Student: Which sequences do we start from?

Target: MGIRENFKVGSKVVLNSGGPVMTVKSVESTPLSVRYWCQWFAGKKLEQGQFPQDSLEPVPEAGE

Binder: QVQLQESGGGLVQPGGSLRLSCAASGSVFRIIGAGWYRQAPGKQREQVATIGYTGRTYYADSVKGRFTISRDNAKNTVYLQMNSLKPEDTAVYYCNANTQDRGGDYYFSWGQGTQVTVSS

Predicted starting complex, target first:
């Protein structure tokens, strides 16, 4: 009985504070929280960061 | 490939209202999400409001109850309705957006900004 994971590896997400579309790289779940490592390009540079589940919104997949 | 054009800024008296528009054009199938940000002289750019793909909105505390972000998907346009304007709302307002083209690719773009000045 843990917190539901809203996203999986490969999901496309954005921060609810704005910014570019990111790809979920990995999921870290505990009984009390879900966090996601996400990757995105800033120009040519690959960036990454970890974000809590409640800071992320889904985006539609290509081809819908 | 994607251009965001802000409009609707100007000079207004305290207590007045303005509506800003941010129209996306170019290789745009749809807007995924968008936001309004502002920068006053000598200050860092700050989030004002954002709207996500699901329609969920977020507002800075300083504008809650006075500003409303919305979108018209048919026009690929995002709006910021600003009511009860105060001198401290004076800033250049920028929009940004994540868009998707017909091939499914995502783009993140900023507009050039529109000046809002609130003064007697």
């Amino acid at each position: 009985m843990g917190i539901r994971e809203n996203f999986k590896v490969g999901s496309k997400v954005v921060l609810n504070s704005g910014g570019p579309v990111m790809t979920v790289k990995s999921v870290e779940s505990t009984p009390l929280s879900v966090r996601y490592w996400c990757q995105w390009f800033a120009g040519k540079k690959l960036e990454q960061g970890q974000f809590p589940q409640d800071s992320l919104e889904p985006v539609p997949e290509a081809g819908e | 490939q994607v251009q965001l054009q802000e409009s609707g800024g100007g000079l207004v008296q305290p207590g007045g209202s303005l509506r800003l528009s941010c129209a996306a054009s170019g290789s745009v199938f749809r807007i995924i999400g968008a936001g309004w940000y502002r920068q006053a002289p000598g200050k860092q750019r700050e989030q004002v409001a954002t709207i996500g793909y699901t329609g969920r909105t977020y507002y800075a505390d300083s504008v809650k109850g006075r500003f409303t972000i919305s979108r018209d998907n048919a026009k690929n346009t995002v709006y910021l309705q600003m009511n009860s304007l105060k001198p401290e709302d004076t800033a250049v307002y920028y929009c940004n957006a994540n868009t998707q083209d017909r091939g499914g690719d995502y783009y993140f773009s900023w507009g050039q900004g529109t000046q809002v000045t609130v003064s007697s």

What are they, and where do they meet?

Tutor: The target is a DUF2158 domain-containing protein from Pseudomonadota, and the binder is a nanobody, numbered sequentially rather than by an antibody scheme. The site is mostly loop, covering target residues N16 to V21 and E57 to E64, along with K12, V14 and D54. All structures and outcomes here are model predictions, untested by experiment. Each candidate is compared with the template, the best design so far.

Student: What happens with R30->Y and Y106->W in the binder?

Tutor: The candidate ranks lower. In the template, R30 in CDR1 rests against target P60 and E64, while Y106 in CDR3 covers V21 and V59 and hydrogen-bonds to the P60 backbone. The candidate has no reliable placement. Losing a positive charge near a glutamate or losing the tyrosine hydroxyl could each be responsible.

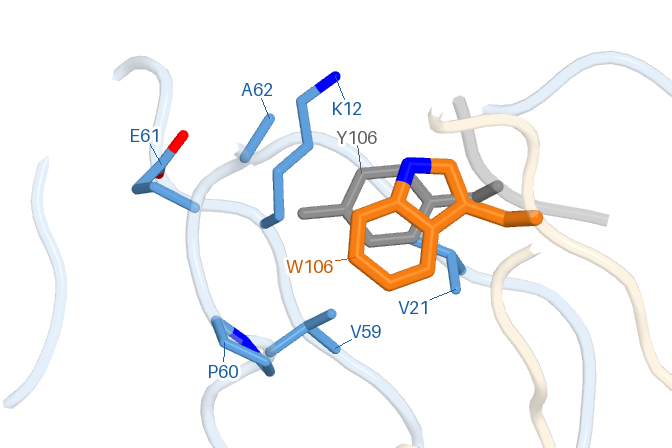
Y106->W near target V21, V59 and P60, with the old side chain gray, the new one orange and target residues blue. Only one of the repeated predictions is pictured each time, with dashes for its possible hydrogen bonds; the text goes by what most predictions agree on, which may be fewer bonds.

Student: What about I32->V with F108->L?

Tutor: The pair is predicted to be beneficial and becomes the template. V32 in CDR1 keeps the contacts with target V59 and P60, and L108 in CDR3 those with G19 and P20. Elsewhere, binder Q47 gains a hydrogen bond to the target's N16 backbone, while a few packing contacts disappear. Smaller hydrophobic side chains may let the surfaces settle together, though neither can be credited individually.

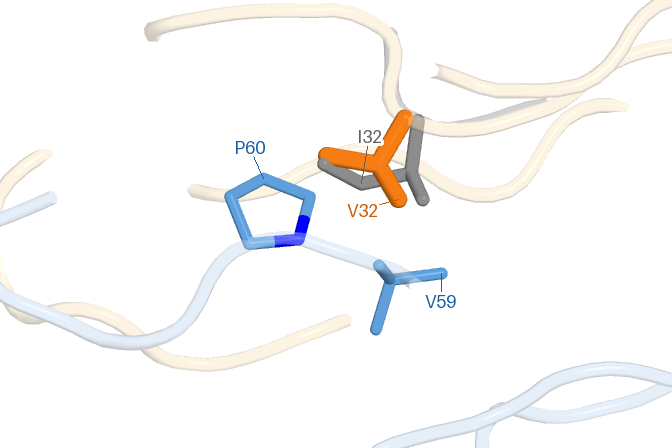
I32->V beside target V59 and P60.

Student: And Y53->R?

Tutor: Predicted affinity decreases sharply. Y53 in CDR2 lies against target P60, and with arginine the model cannot place the binder confidently. Aromatic rings pair well with proline rings, and a flexible, charged side chain is probably a poor substitute.

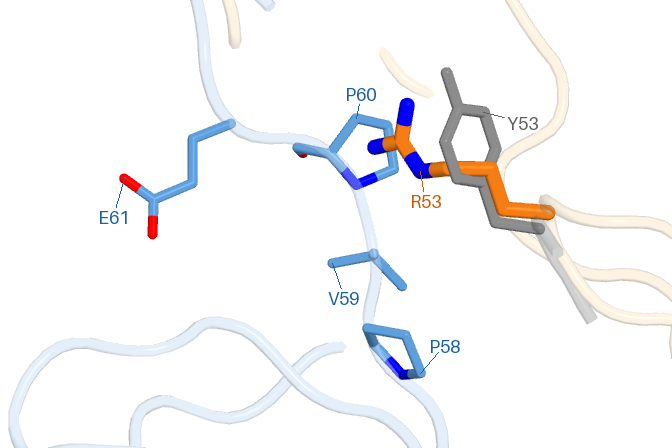
Y53->R overlaid on the template's pose, near target P58 to E61.

Student: How does R30->T fare?

Tutor: It scores far below the template, where R30 touches target P60 and hydrogen-bonds to the E64 backbone. The binding mode becomes uncertain. Threonine is short and uncharged, so it plausibly lacks both the reach and the attraction to this acidic tail.

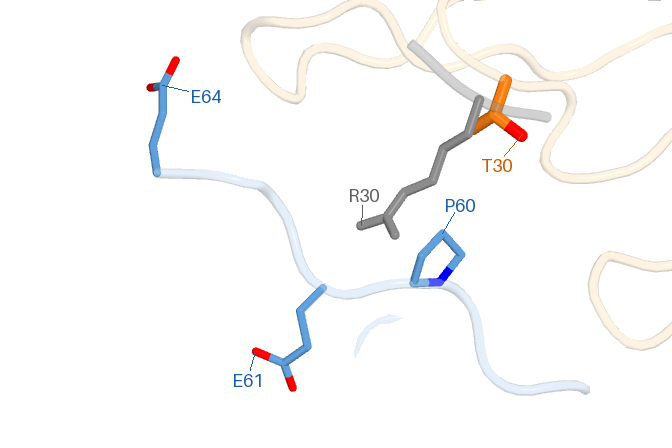
R30->T near target P60, E61 and E64.

Student: What do T50->I and T54->N do together?

Tutor: They come out far behind in the prediction. Both sit in CDR2, where T50 hydrogen-bonds to the target's N16 backbone and T54 leans on P58. No convincing complex emerges. Isoleucine has no hydroxyl to offer, and asparagine is a more polar neighbor for proline, so either could be at fault.

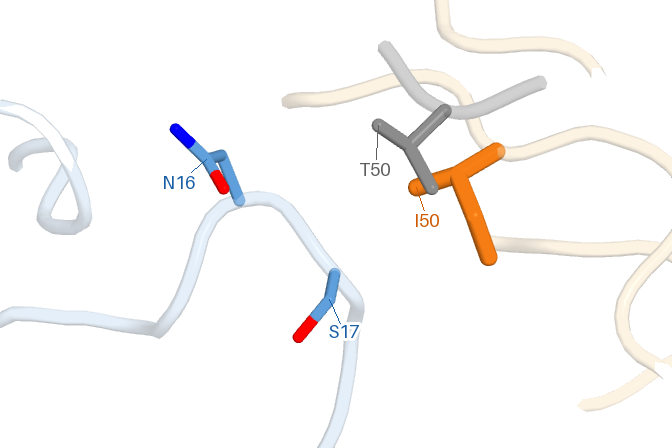
T50->I beside target N16 and S17.

Student: What is the result for Y58->T?

Tutor: That is predicted to be strongly deleterious. Binder Y58 in CDR2 packs against target N16 and E57 and hydrogen-bonds to E57. With threonine, the pose is unresolved. A hydroxyl remains, but on a side chain probably too short to fill the space the ring occupied.

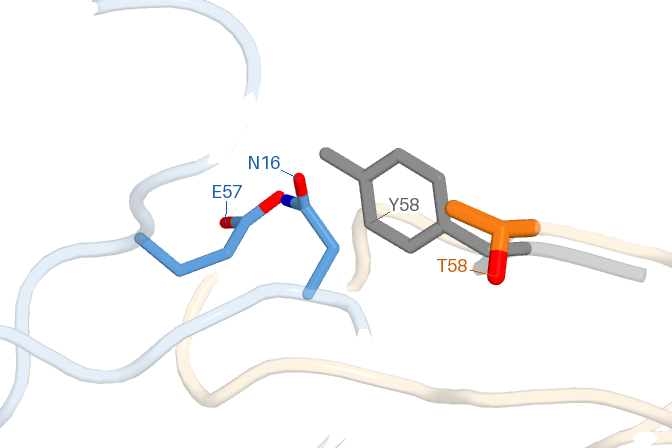
Y58->T near target N16 and E57.

Student: Suppose we combine Y53->E and Y106->W?

Tutor: The combination ranks much lower, with no dependable pose. The replacements remove two tyrosines that meet target P60, including Y106, which also touches K12, V21 and V59 in this template. Glutamate brings negative charge toward an acidic stretch, and tryptophan may be too bulky, but their effects cannot be separated.

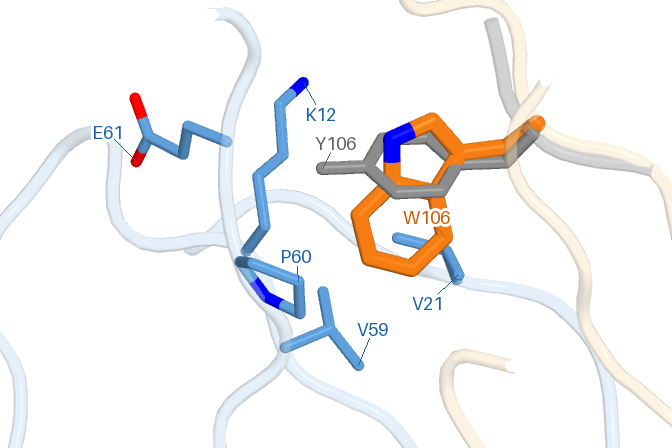
Y106->W overlaid on the template's pose, near target K12, V21, V59 and P60.

Student: And V32->R with Y106->L?

Tutor: Predicted affinity decreases steeply, and the binder's position is unclear. V32 and Y106 both cover target V59 in the template. Arginine would put a charge against that nonpolar patch, while leucine gives up the ring and the hydroxyl. Either change might disrupt the fit.

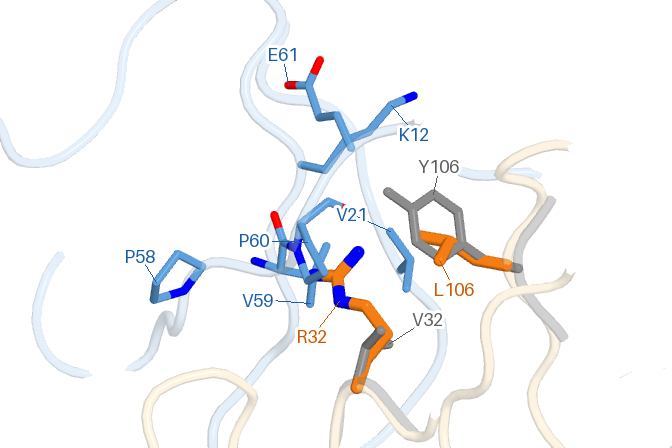
V32->R and Y106->L overlaid on the template's pose, near target K12, V21, V59 and P60.

Student: Where does R56->N land?

Tutor: It scores below the template. R56 in CDR2 lies along target E57 and forms a salt bridge with it, whereas the asparagine candidate has no well-defined pose. A shorter, neutral side chain cannot make that ion pair, which likely explains the drop.

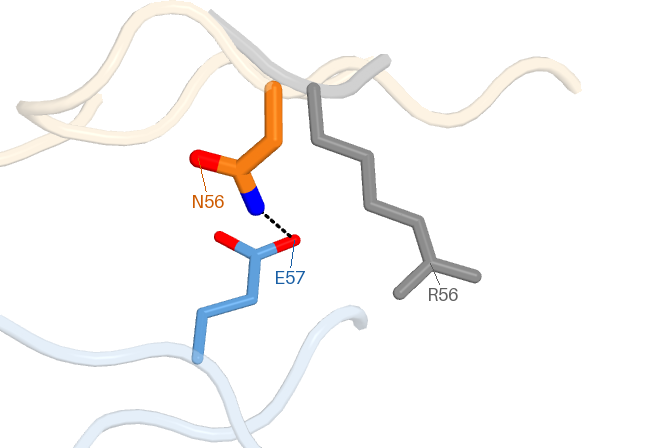
R56->N beside target E57.

Student: What does G33->S do?

Tutor: It comes out ahead in the prediction and is carried forward. G33 in CDR1 has no consistent target contact, and serine only grazes V14. Binder R30 also gains a hydrogen bond to the target's E61 backbone. Serine may steady the loop, since it is less flexible than glycine, but its own contact explains little.

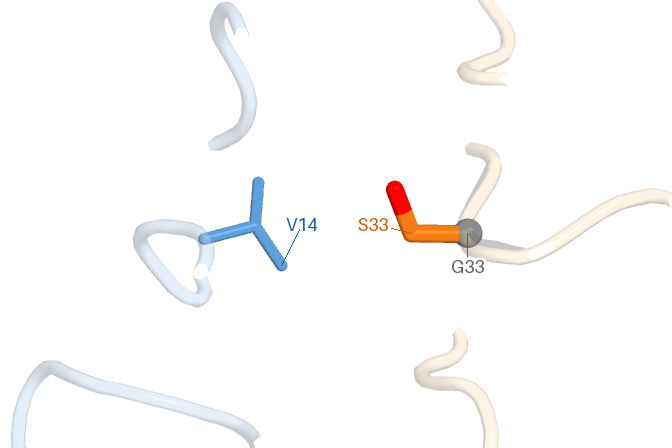
G33->S near target V14.

Student: How about R56->K with Y58->T?

Tutor: This candidate ranks far lower. K56 preserves the salt bridge to target E57, but T58 loses E57 and only brushes N16. Binder Q47 and T50 lose contacts with N16 too. Because Y58->T was strongly deleterious alone, it is the likelier cause, and the merit of lysine remains open.

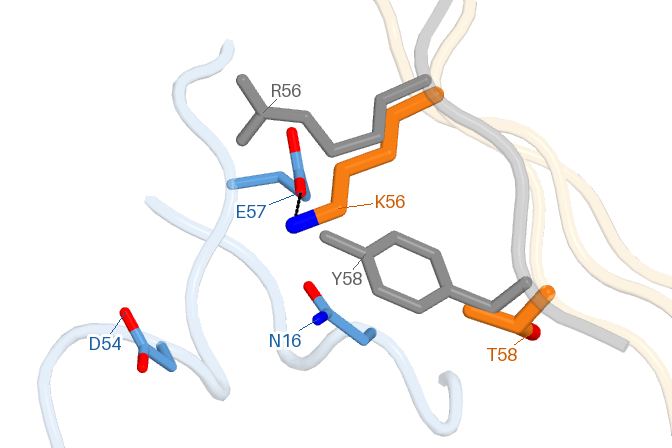
R56->K and Y58->T near target N16, D54 and E57.

Student: And V32->I with Y58->N?

Tutor: Together they score well below the template. I32 touches target V59 and P60, as valine does. N58, however, scarcely reaches N16 and loses E57. Binder Q47 and T50 again lose contacts with N16, and R30 loses its bond to E61. The resemblance to the previous candidate points toward the short side chain at 58, without excluding a cost from isoleucine.

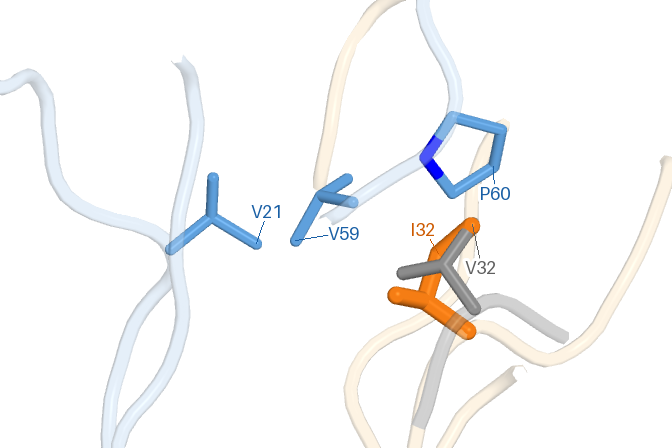
V32->I near target V21, V59 and P60.

Student: What comes of T54->I with Y58->F?

Tutor: Predicted affinity increases, making this the template. I54 retains the contact with target P58, now through a wholly nonpolar side chain that should suit proline. F58 stays against N16 but gives up E57, including the hydrogen bond. Set beside threonine and asparagine at 58, this suggests the ring matters more than hydrogen bonding. Which replacement supplies the gain is unknown.

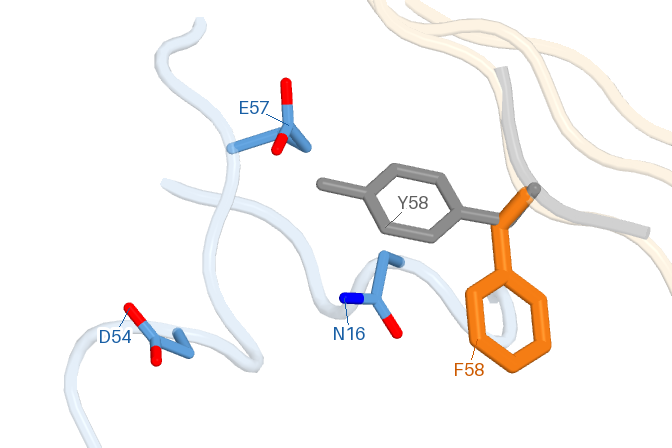
Y58->F near target N16, D54 and E57.

Student: What about Q100->V?

Tutor: It is predicted to be highly deleterious. Q100 in CDR3 only skims target P60, E61 and A62, yet valine leaves the model unsure of the complex. Such light contacts do not account for so large an effect. Perhaps a branched, hydrophobic residue alters the loop's shape.

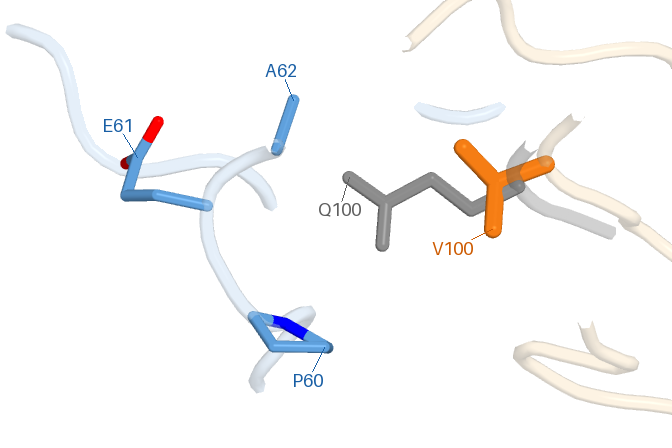
Q100->V near target P60, E61 and A62.

Student: How do F58->Y and N98->D perform?

Tutor: They finish far behind in the prediction, without a trustworthy pose. F58 rests on target N16, while N98 in CDR3 hydrogen-bonds to the G19 backbone and packs against P20 and V21. Earlier templates accommodated Y58, so suspicion falls on aspartate, which adds a charge and cannot donate a side-chain hydrogen bond. The pair does not prove that.

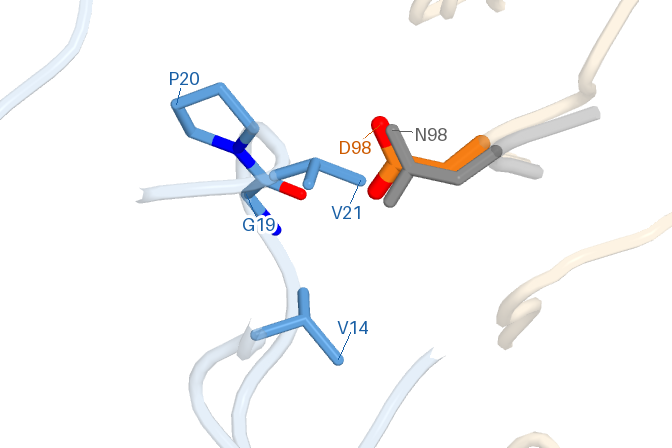
N98->D near target V14, G19, P20 and V21.

Student: And Y53->M with L108->Y?

Tutor: That candidate ranks much lower and cannot be placed with confidence. Methionine removes the ring lying on target P60, and tyrosine puts a larger, more polar group where L108 meets G19 and P20. Lost ring packing and crowding are both plausible explanations.

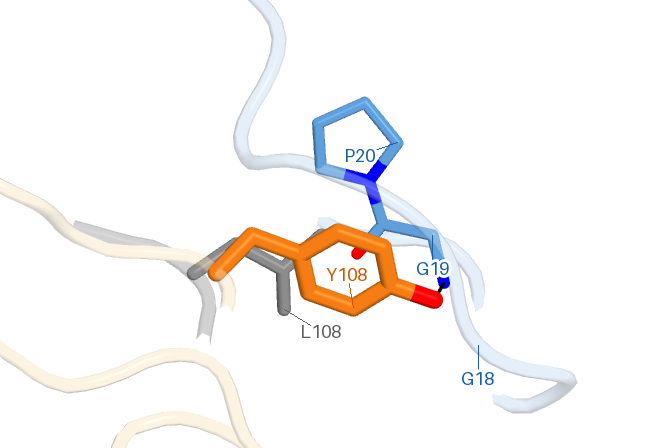
L108->Y near target G18, G19 and P20.

Student: What happens with N98->T?

Tutor: Predicted affinity decreases greatly. The template's contacts with target G19, P20 and V21 give way to an uncertain pose. Threonine can hydrogen-bond, but it is shorter and branched. Taken with the aspartate candidate, this suggests the spot needs the particular reach and bonding pattern of asparagine's amide.

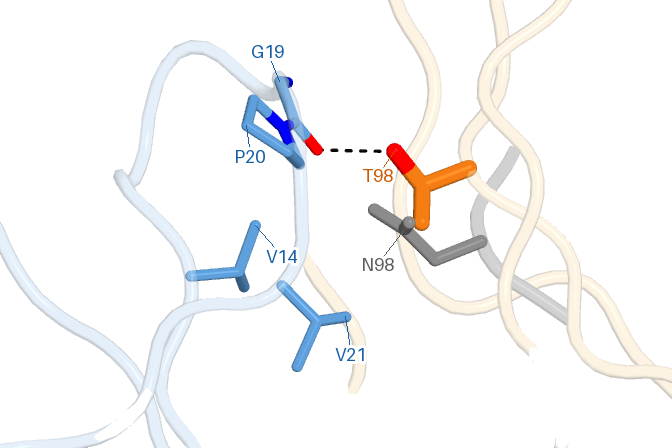
N98->T near target V14, G19, P20 and V21.

Student: Which design is best overall?

Tutor: The one carrying I32->V, G33->S, T54->I, Y58->F and F108->L. It ranks far higher than the starting design, although its predicted interface is only moderately confident.

Its sequence is: QVQLQESGGGLVQPGGSLRLSCAASGSVFRIVSAGWYRQAPGKQREQVATIGYIGRTFYADSVKGRFTISRDNAKNTVYLQMNSLKPEDTAVYYCNANTQDRGGDYYLSWGQGTQVTVSS

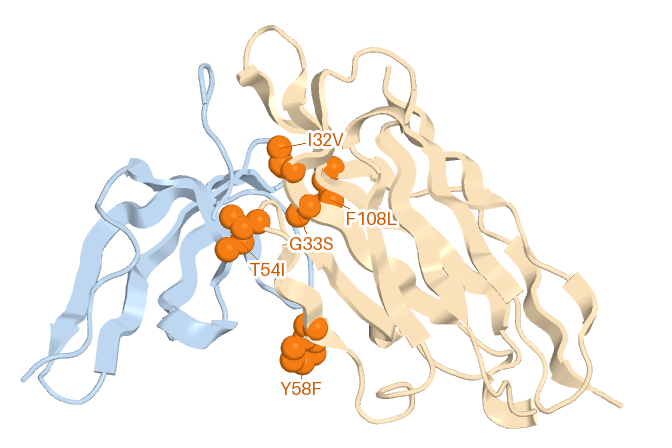
The final complex, with the target pale blue, the binder pale orange and side chains that differ from the start as orange spheres.

Student: So what does this target want from a binder?

Tutor: The predictions favor nonpolar cover for its prolines and valines. Binder I54 meets target P58, V32 and Y53 meet P60, Y106 spans V21 and V59, and L108 meets G19 and P20. Modest hydrophobic side chains appear to suit 32, 54 and 108, and an aromatic ring suits 53 and 58. Tyrosine looks safest at 106, though it is only ever replaced alongside another residue.

For the target's N16 to G19 loop, they favor hydrogen bonds to the backbone, supplied by binder N98, T50 and the framework residues Y37 and Q47, the last two never varied. Near the acidic residues, they favor long, positive side chains, with R56 facing target E57 and R30 facing E61 and E64. Serine is preferred to glycine at binder position 33.

They argue against short polar residues at binder positions 30, 56 and 58, giving up the ring at 53, and replacing N98. They also favor keeping Q100 over valine, even though it hardly touches the target.